Biochemist: The target is a putative pre-16S rRNA nuclease from Candidatus Buchananbacteria, possibly just one domain: MKLLGLDYGEAKIGLAIGDLDSGVATPYGVIKNLGWNNVIHEIKNISDQEGITKIIVGVPVNPASLESEQIRKIENFIWQLKAKTGLEVLGQDERFSTQAAQKLIAKNRAHDDEVSAMLILQNYFDSPSK

The starting binder is a nanobody, numbered sequentially rather than by an antibody scheme: QVQLQESGGGLVQPGGSLRLSCAASGSTSSIESMGWYRQAPGKQREQVATIDNDGGTYYADSVKGRFTISRDNAKNTVYLQMNSLKPEDTAVYYCNALIDVNLYLYRRSWGQGTQVTVSS

Computed backbone of the complex, before any changes:
């Protein structure tokens, strides 16, 4: 019933947490990407500590602003995360990737990534087909 | 560990002002930023204002020009001056701090919240 939302990024990964019953996502933190093995390990530790049952990863869907290589990196990240955590890991949100995140991230601050993660998870909660 | 204590909430008429305070204690040297979120009934929690260690600030569009975040480093306290308050500003206001936990992780710590009600 507890879910983790991730805003995938090359330098930092934003984290949000929420309970499906309450339908409310909140910012949790940010992982600094000093190596993908360490990123996956931190997510597994957080998932174990918080009792996470499902992970939602934001997937940008605008082909004009994202290269095929970046999409493949996110898909590989999802596969590795499934393998290491044993959890269901879903890609989420064509609509989220561009306009909602830009409106809430007025400037590149060190900590805005978790706001994006919160929106990813909140959009999942608000989606009619959970 | 970091503990956060909010104060300054209350009932105020439209157009009025309030000043929120949030005092941090504990391992305060690990704080990267402090700020305020708010949550109205039936709505998701939203960012209001943030101030980082370098003095950089962020404001939500809905509060720009009306709210000011500031910090007293000697007291490990942040303030939110809220002017020209509107009924839409009614919410529980949560102080929060982003904590540098280790080489790989920042984690957010939350206060218990203080109620702000703007009503005639």
């Amino acid at each position: 019933m507890k879910l983790l939302g991730l805003d995938y990024g090359e330098a930092k990964i934003g984290l949000a947490i929420g309970d499906l019953d309450s339908g409310v996502a909140t910012p949790y933190g940010v992982i600094k990407n000093l190596g993908w093995n360490n990123v996956i390990h931190e997510i597994k530790n957080i998932s174990d500590q918080e009792g996470i049952t499902k992970i939602i990863v934001g997937v940008p869907v605008n082909p004009a602003s994202l290269e095929s290589e970046q999409i493949r990196k996110i898909e590989n990240f999802i596969w590795q995360l499934k393998a290491k955590t044993g959890l269901e890991v879903l890609g989420q949100d064509e609509r989220f990737s561009t306009q909602a995140a830009q409106k809430l991230i007025a400037k590149n601050r060190a900590h805005d990534d978790e706001v994006s993660a919160m929106l990813i998870l909140q959009n999942y909660f608000d989606s009619p087909s959970k | 560990q970091v503990q956060l204590q909010e104060s300054g909430g209350g009932l105020v008429q439209p157009g009025g002002s309030l000043r929120l305070s949030c005092a941090a204690s504990g391992s305060t040297s690990s704080i990267e930023s402090m700020g305020w979120y708010r949550q109205a009934p039936g709505k998701q929690r939203e960012q209001v204002a943030t101030i980082d260690n370098d003095g950089g600030t962020y404001y939500a569009d809905s509060v720009k020009g009306r709210f000011t975040i500031s910090r007293d480093n000697a007291k490990n306290t942040v303030y939110l001056q809220m002017n020209s308050l509107k009924p839409e500003d009614t919410a529980v206001y949560y102080c929060n701090a982003l904590i540098d936990v280790n080489l790989y992780l920042y984690r957010r710590s939350w206060g218990q919240g203080t109620q702000v009600t703007v009503s005639s």

How does it sit?

Structural biologist: All structures and binding effects here are computed, not measured. The binder's CDR3 runs along a target strand, with Tyr104, Tyr106 and Arg108 pairing backbone to backbone with target Lys32, Val30 and Tyr28. Framework residues rest against target Thr26, Pro27 and Gln122.

Biochemist: What happens with binder mutations Tyr104Phe and Arg108Lys?

Structural biologist: Predicted affinity is much lower, and no reliable pose emerges. Tyr104 loses the hydroxyl that may supply its hydrogen bond to target Asn38, while lysine shortens the residue that salt-bridges target Glu114. Either could matter.

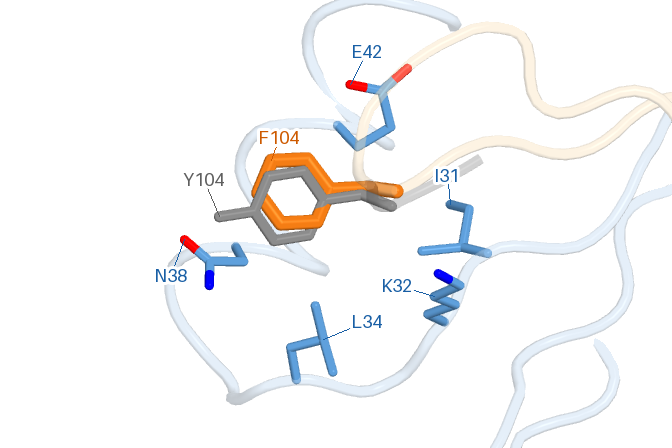
Tyr104Phe near target Lys32, Leu34, Asn38 and Glu42, with the old side chain gray, the new orange and the target blue. In every panel, a dashed line is a polar contact in that particular model; the text goes by what most predictions agree on, which may be fewer bonds.

Biochemist: And Tyr104Arg with Arg107Gln?

Structural biologist: That variant ranks far lower, with its placement uncertain. It puts a charge where Tyr104 lies against target Leu34, and replaces the arginine that hydrogen-bonds to target Tyr28. Their effects cannot be separated.

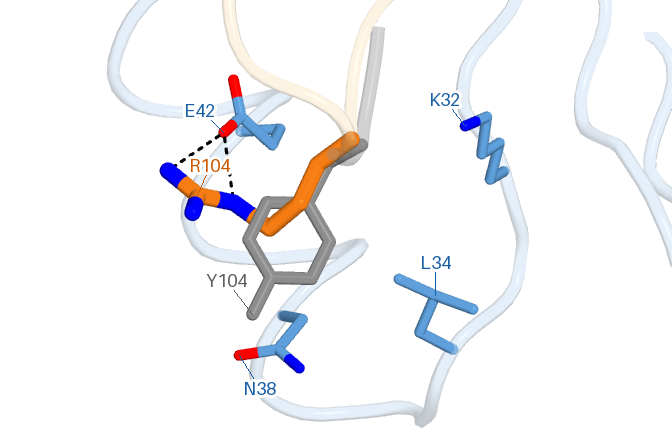
Tyr104Arg beside target Lys32, Leu34, Asn38 and Glu42.

Biochemist: What about Leu98Pro plus Tyr104Pro?

Structural biologist: They are expected to reduce affinity sharply, leaving no dependable pose. Leu98 only grazes the target, but Tyr104 pairs with target Lys32. Proline lacks a backbone NH, so it may break that pairing.

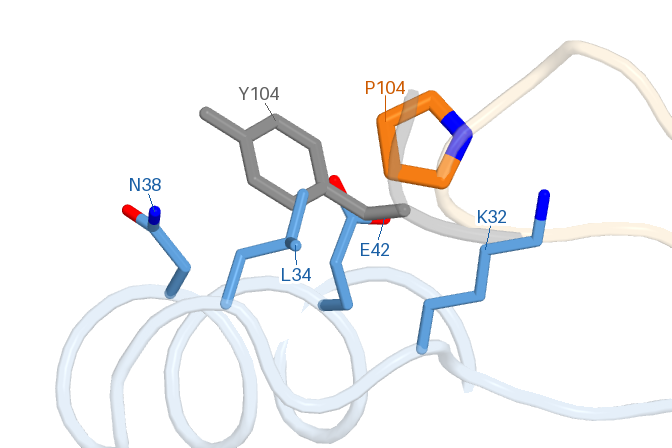
Tyr104Pro with target Lys32, Leu34, Asn38 and Glu42.

Biochemist: Leu105Phe?

Structural biologist: Predicted affinity is higher, making this the working design. Leucine touches target Ile46, whereas phenylalanine also reaches Tyr28, Ile31 and Glu42. The ring probably fills this largely hydrophobic patch between strand and helix more fully, although binder Arg107 loses its hydrogen bond to target Tyr28.

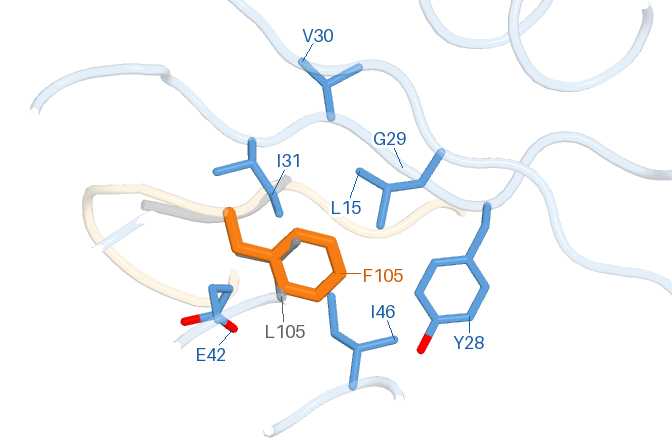
Leu105Phe among target Tyr28, Ile31, Glu42 and Ile46.

Biochemist: Over in CDR2, how does Tyr58Ile fare?

Structural biologist: It ranks about the same and is not kept. Tyrosine lies against target loop residues Lys107 and Asn108, while isoleucine just brushes Asn108. The ring seems dispensable in this design.

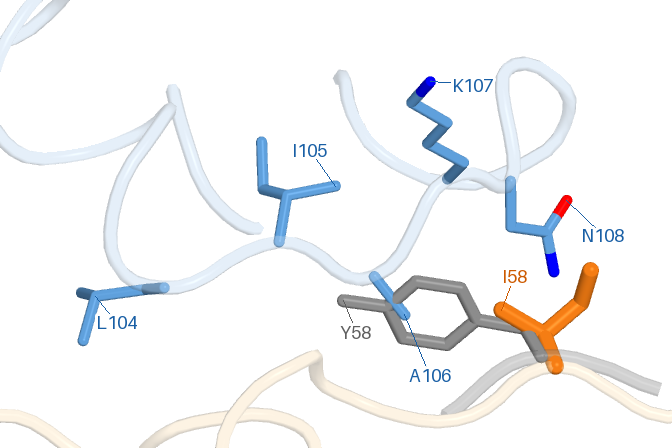
Tyr58Ile near target Lys107 and Asn108.

Biochemist: Suppose we take Phe105Thr.

Structural biologist: The predicted effect is negative. Threonine hydrogen-bonds to target Glu42, and binder Arg107 regains its bond to target Tyr28, but the ring's packing disappears. Polar contacts apparently cannot replace that hydrophobic cover.

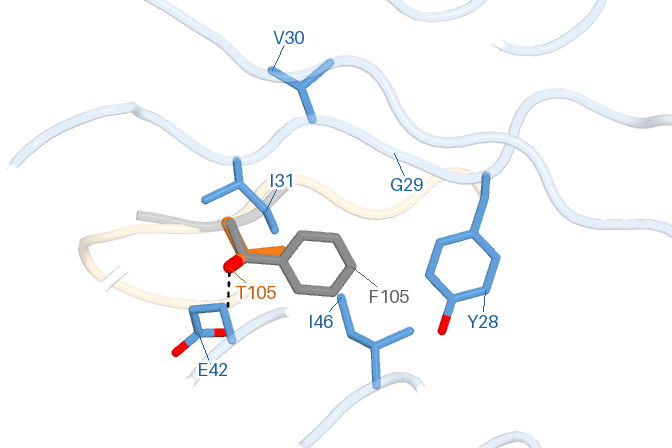
Phe105Thr amid target Tyr28, Ile31, Glu42 and Ile46.

Biochemist: Asn102Thr together with Tyr106Thr?

Structural biologist: The pair is predicted to diminish binding greatly. Position 102 loses a hydrogen bond to target Glu42. Thr106 still pairs with target Val30 but gives up tyrosine's contacts with Lys32, and binder Tyr104 stops packing against target Asn38. No single loss can be blamed.

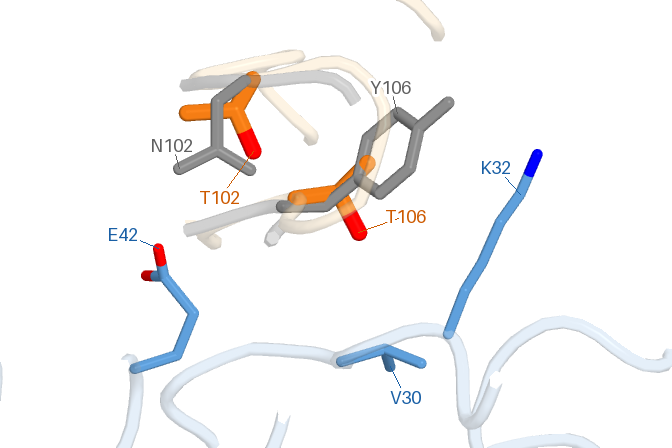
Tyr106Thr and Asn102Thr with target Val30, Lys32 and Glu42.

Biochemist: How about Leu103Ile and Phe105His?

Structural biologist: Predicted affinity is far lower, without a trustworthy pose. Leu103 makes only glancing contact with target Lys32. I suspect histidine is too polar for the patch around target Ile31 and Ile46, but the mutations come together.

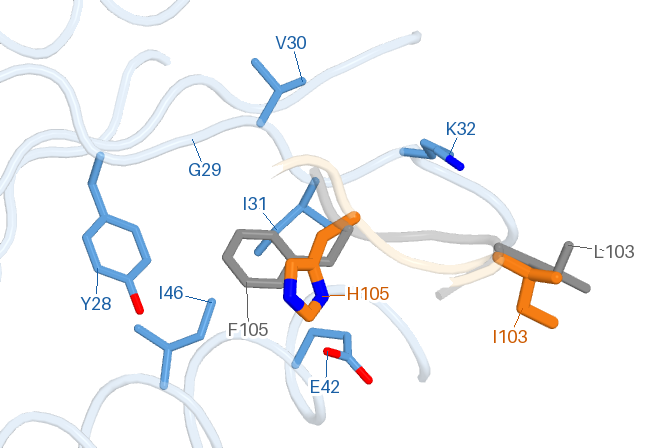
Phe105His and Leu103Ile near target Tyr28, Ile31, Lys32 and Ile46.

Biochemist: And Leu98Asn alone?

Structural biologist: It ranks much lower, and the binder has no convincing placement. Leu98 scarcely reaches target Glu114, so contacts do not explain this. Perhaps leucine supports the shape of CDR3.

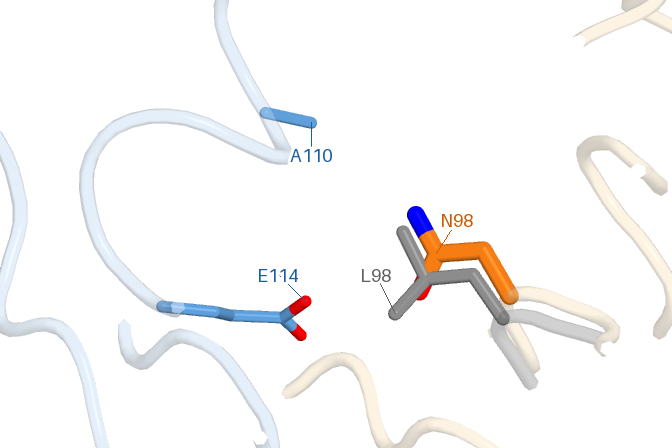
Leu98Asn near target Ala110 and Glu114.

Biochemist: What does Arg108His do?

Structural biologist: Its predicted effect is strongly negative. Histidine keeps the pairing with target Tyr28 and adds packing against Pro27 and His111, but the salt bridge to Glu114 becomes a hydrogen bond. Since histidine is mostly neutral, the lost charge is a likely cause.

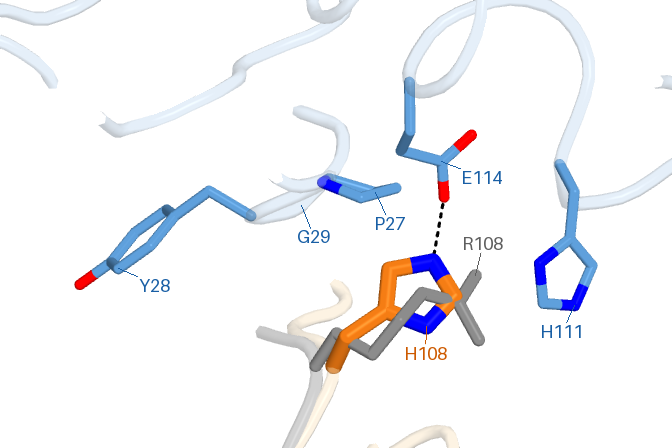
Arg108His with target Pro27, Tyr28, His111 and Glu114.

Biochemist: Tyr104Met combined with Tyr106Glu?

Structural biologist: This is expected to enhance affinity, and both join the working design. Met104 keeps its pairing and its contacts with target Leu34 and Asn38, adding packing against Lys32 and Val39, perhaps because a flexible side chain fits well there. Glu106 retains only the pairing with target Val30. Binder Gln47 also gains a backbone bond to target Leu104. Neither mutation can take sole credit.

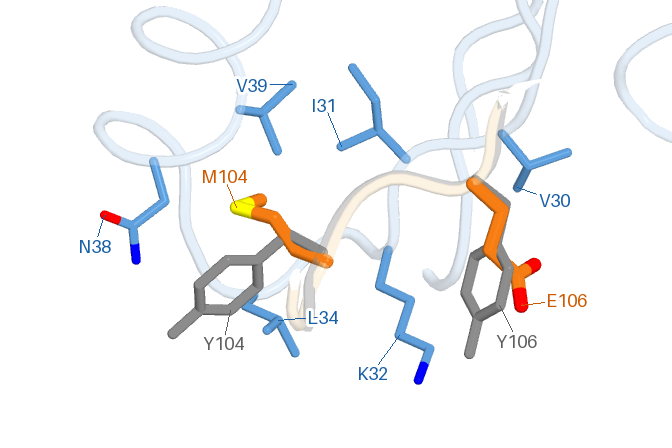
Tyr104Met and Tyr106Glu beside target Val30, Lys32, Leu34, Asn38 and Val39.

Biochemist: What of Asp52Thr with Leu103Pro?

Structural biologist: They are predicted to boost binding, and both are carried forward. Thr52 meets target Ala110, where aspartate has no lasting contact. Pro103 makes a backbone hydrogen bond to target Lys32, which leucine only skims, and may stiffen the loop. The framework contacts shift too: binder Tyr37 gains target Pro27 and Asp112, while binder Gln47 releases target Leu104. Either mutation could be responsible.

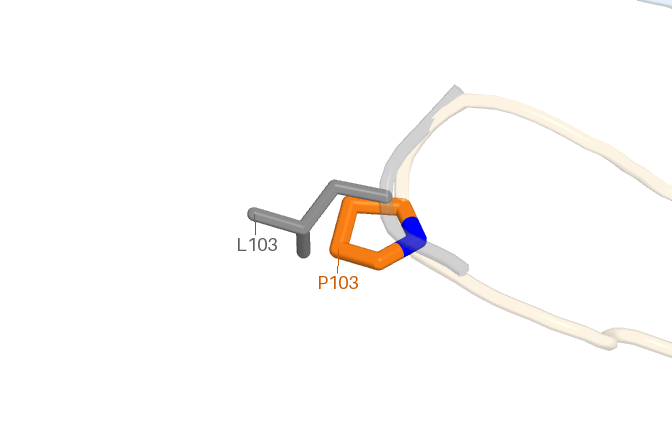
Leu103Pro, with no target residue close enough to be drawn.

Biochemist: Asn102Arg?

Structural biologist: Predicted affinity is essentially unchanged, so the working design keeps asparagine. Arginine turns a faint contact with target Glu42 into a salt bridge, but the cost of desolvating and ordering it may cancel the gain.

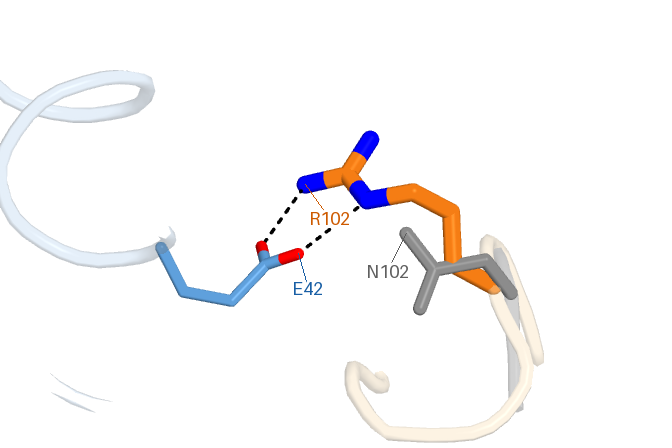
Asn102Arg beside target Glu42.

Biochemist: And Tyr58Asn?

Structural biologist: That ranks far lower. Tyr58 now lies against target Asn108, Ala110 and His111, whereas asparagine holds no stable contact. Binder Tyr37 also loses target Pro27 and Asp112. Given the isoleucine result, hydrophobic bulk may matter more than the ring, though that comes from an earlier design.

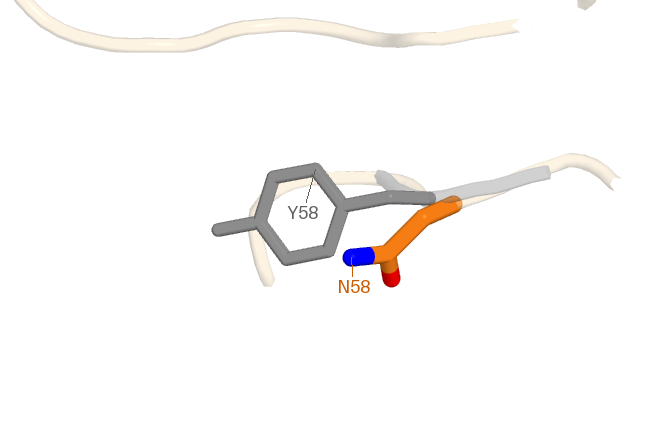
Tyr58Asn, with the old binder laid onto the new pose and no target residue close enough to be drawn.

Biochemist: How do Asn102Trp and Arg108Lys fare together?

Structural biologist: They are expected to reduce affinity substantially. Tryptophan finds no consistent partner, and lysine keeps arginine's salt bridges to target Asp112 and Glu114. Binder Gln47 trades target His111 for Val115, but the contacts hardly explain so large a drop.

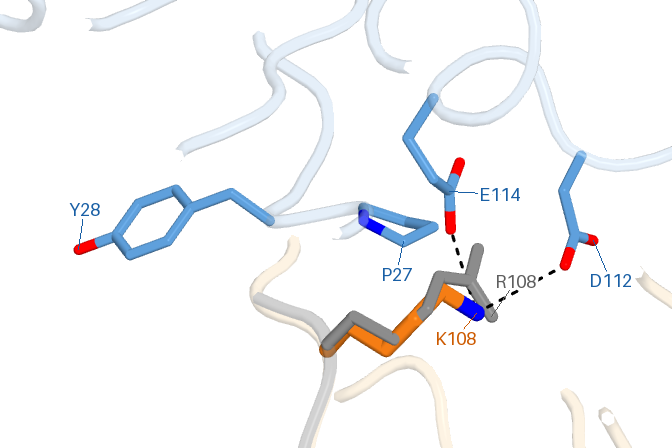
Arg108Lys with target Pro27, Tyr28, Asp112 and Glu114.

Biochemist: And Phe105Ser with Arg108Lys?

Structural biologist: Predicted affinity is much lower. Serine hydrogen-bonds to target Glu42 and still touches Ile31, but abandons Tyr28, Gly29, Val30 and Ile46. Binder Arg107 loses a salt bridge to target Glu50, while Lys108 keeps its bridges. The missing ring plausibly hurts, as with threonine, though lysine may contribute.

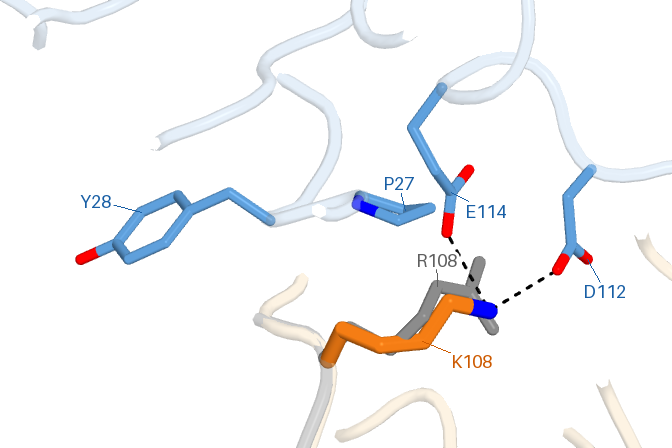
Arg108Lys near target Pro27, Tyr28, Asp112 and Glu114.

Biochemist: Which design is best overall?

Structural biologist: The one carrying Asp52Thr, Leu103Pro, Tyr104Met, Leu105Phe and Tyr106Glu ranks far higher than the start, with a confidently predicted interface: QVQLQESGGGLVQPGGSLRLSCAASGSTSSIESMGWYRQAPGKQREQVATITNDGGTYYADSVKGRFTISRDNAKNTVYLQMNSLKPEDTAVYYCNALIDVNPMFERRSWGQGTQVTVSS

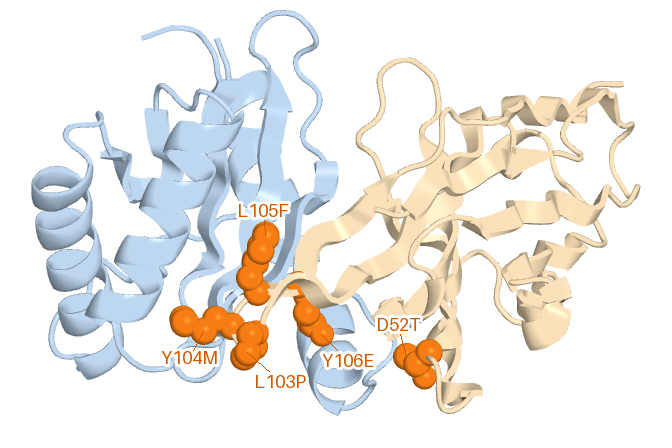
The whole final complex, with the target pale blue, the binder pale orange and side chains that differ from the start as orange spheres.

Biochemist: So what does this target want from a binder?

Structural biologist: The predictions favor a CDR3 that pairs with the target strand from Tyr28 to Lys32. Binder position 105 prefers a large hydrophobic ring over target Tyr28, Ile31 and Ile46. Position 108 suits arginine, facing target Asp112 and Glu114, while Arg107 reaches target Glu50. Met104 with Glu106, and Thr52 with Pro103, are favored as pairs. Binder Tyr58, Tyr37 and Gln47 hold the target loop spanning Asn108 to Asp112.

The predictions argue against polar residues at binder position 105, histidine at 108, and asparagine at 58 or 98. Lysine at 108 and phenylalanine, arginine or proline at 104 are suspect too, though each appears only alongside another mutation.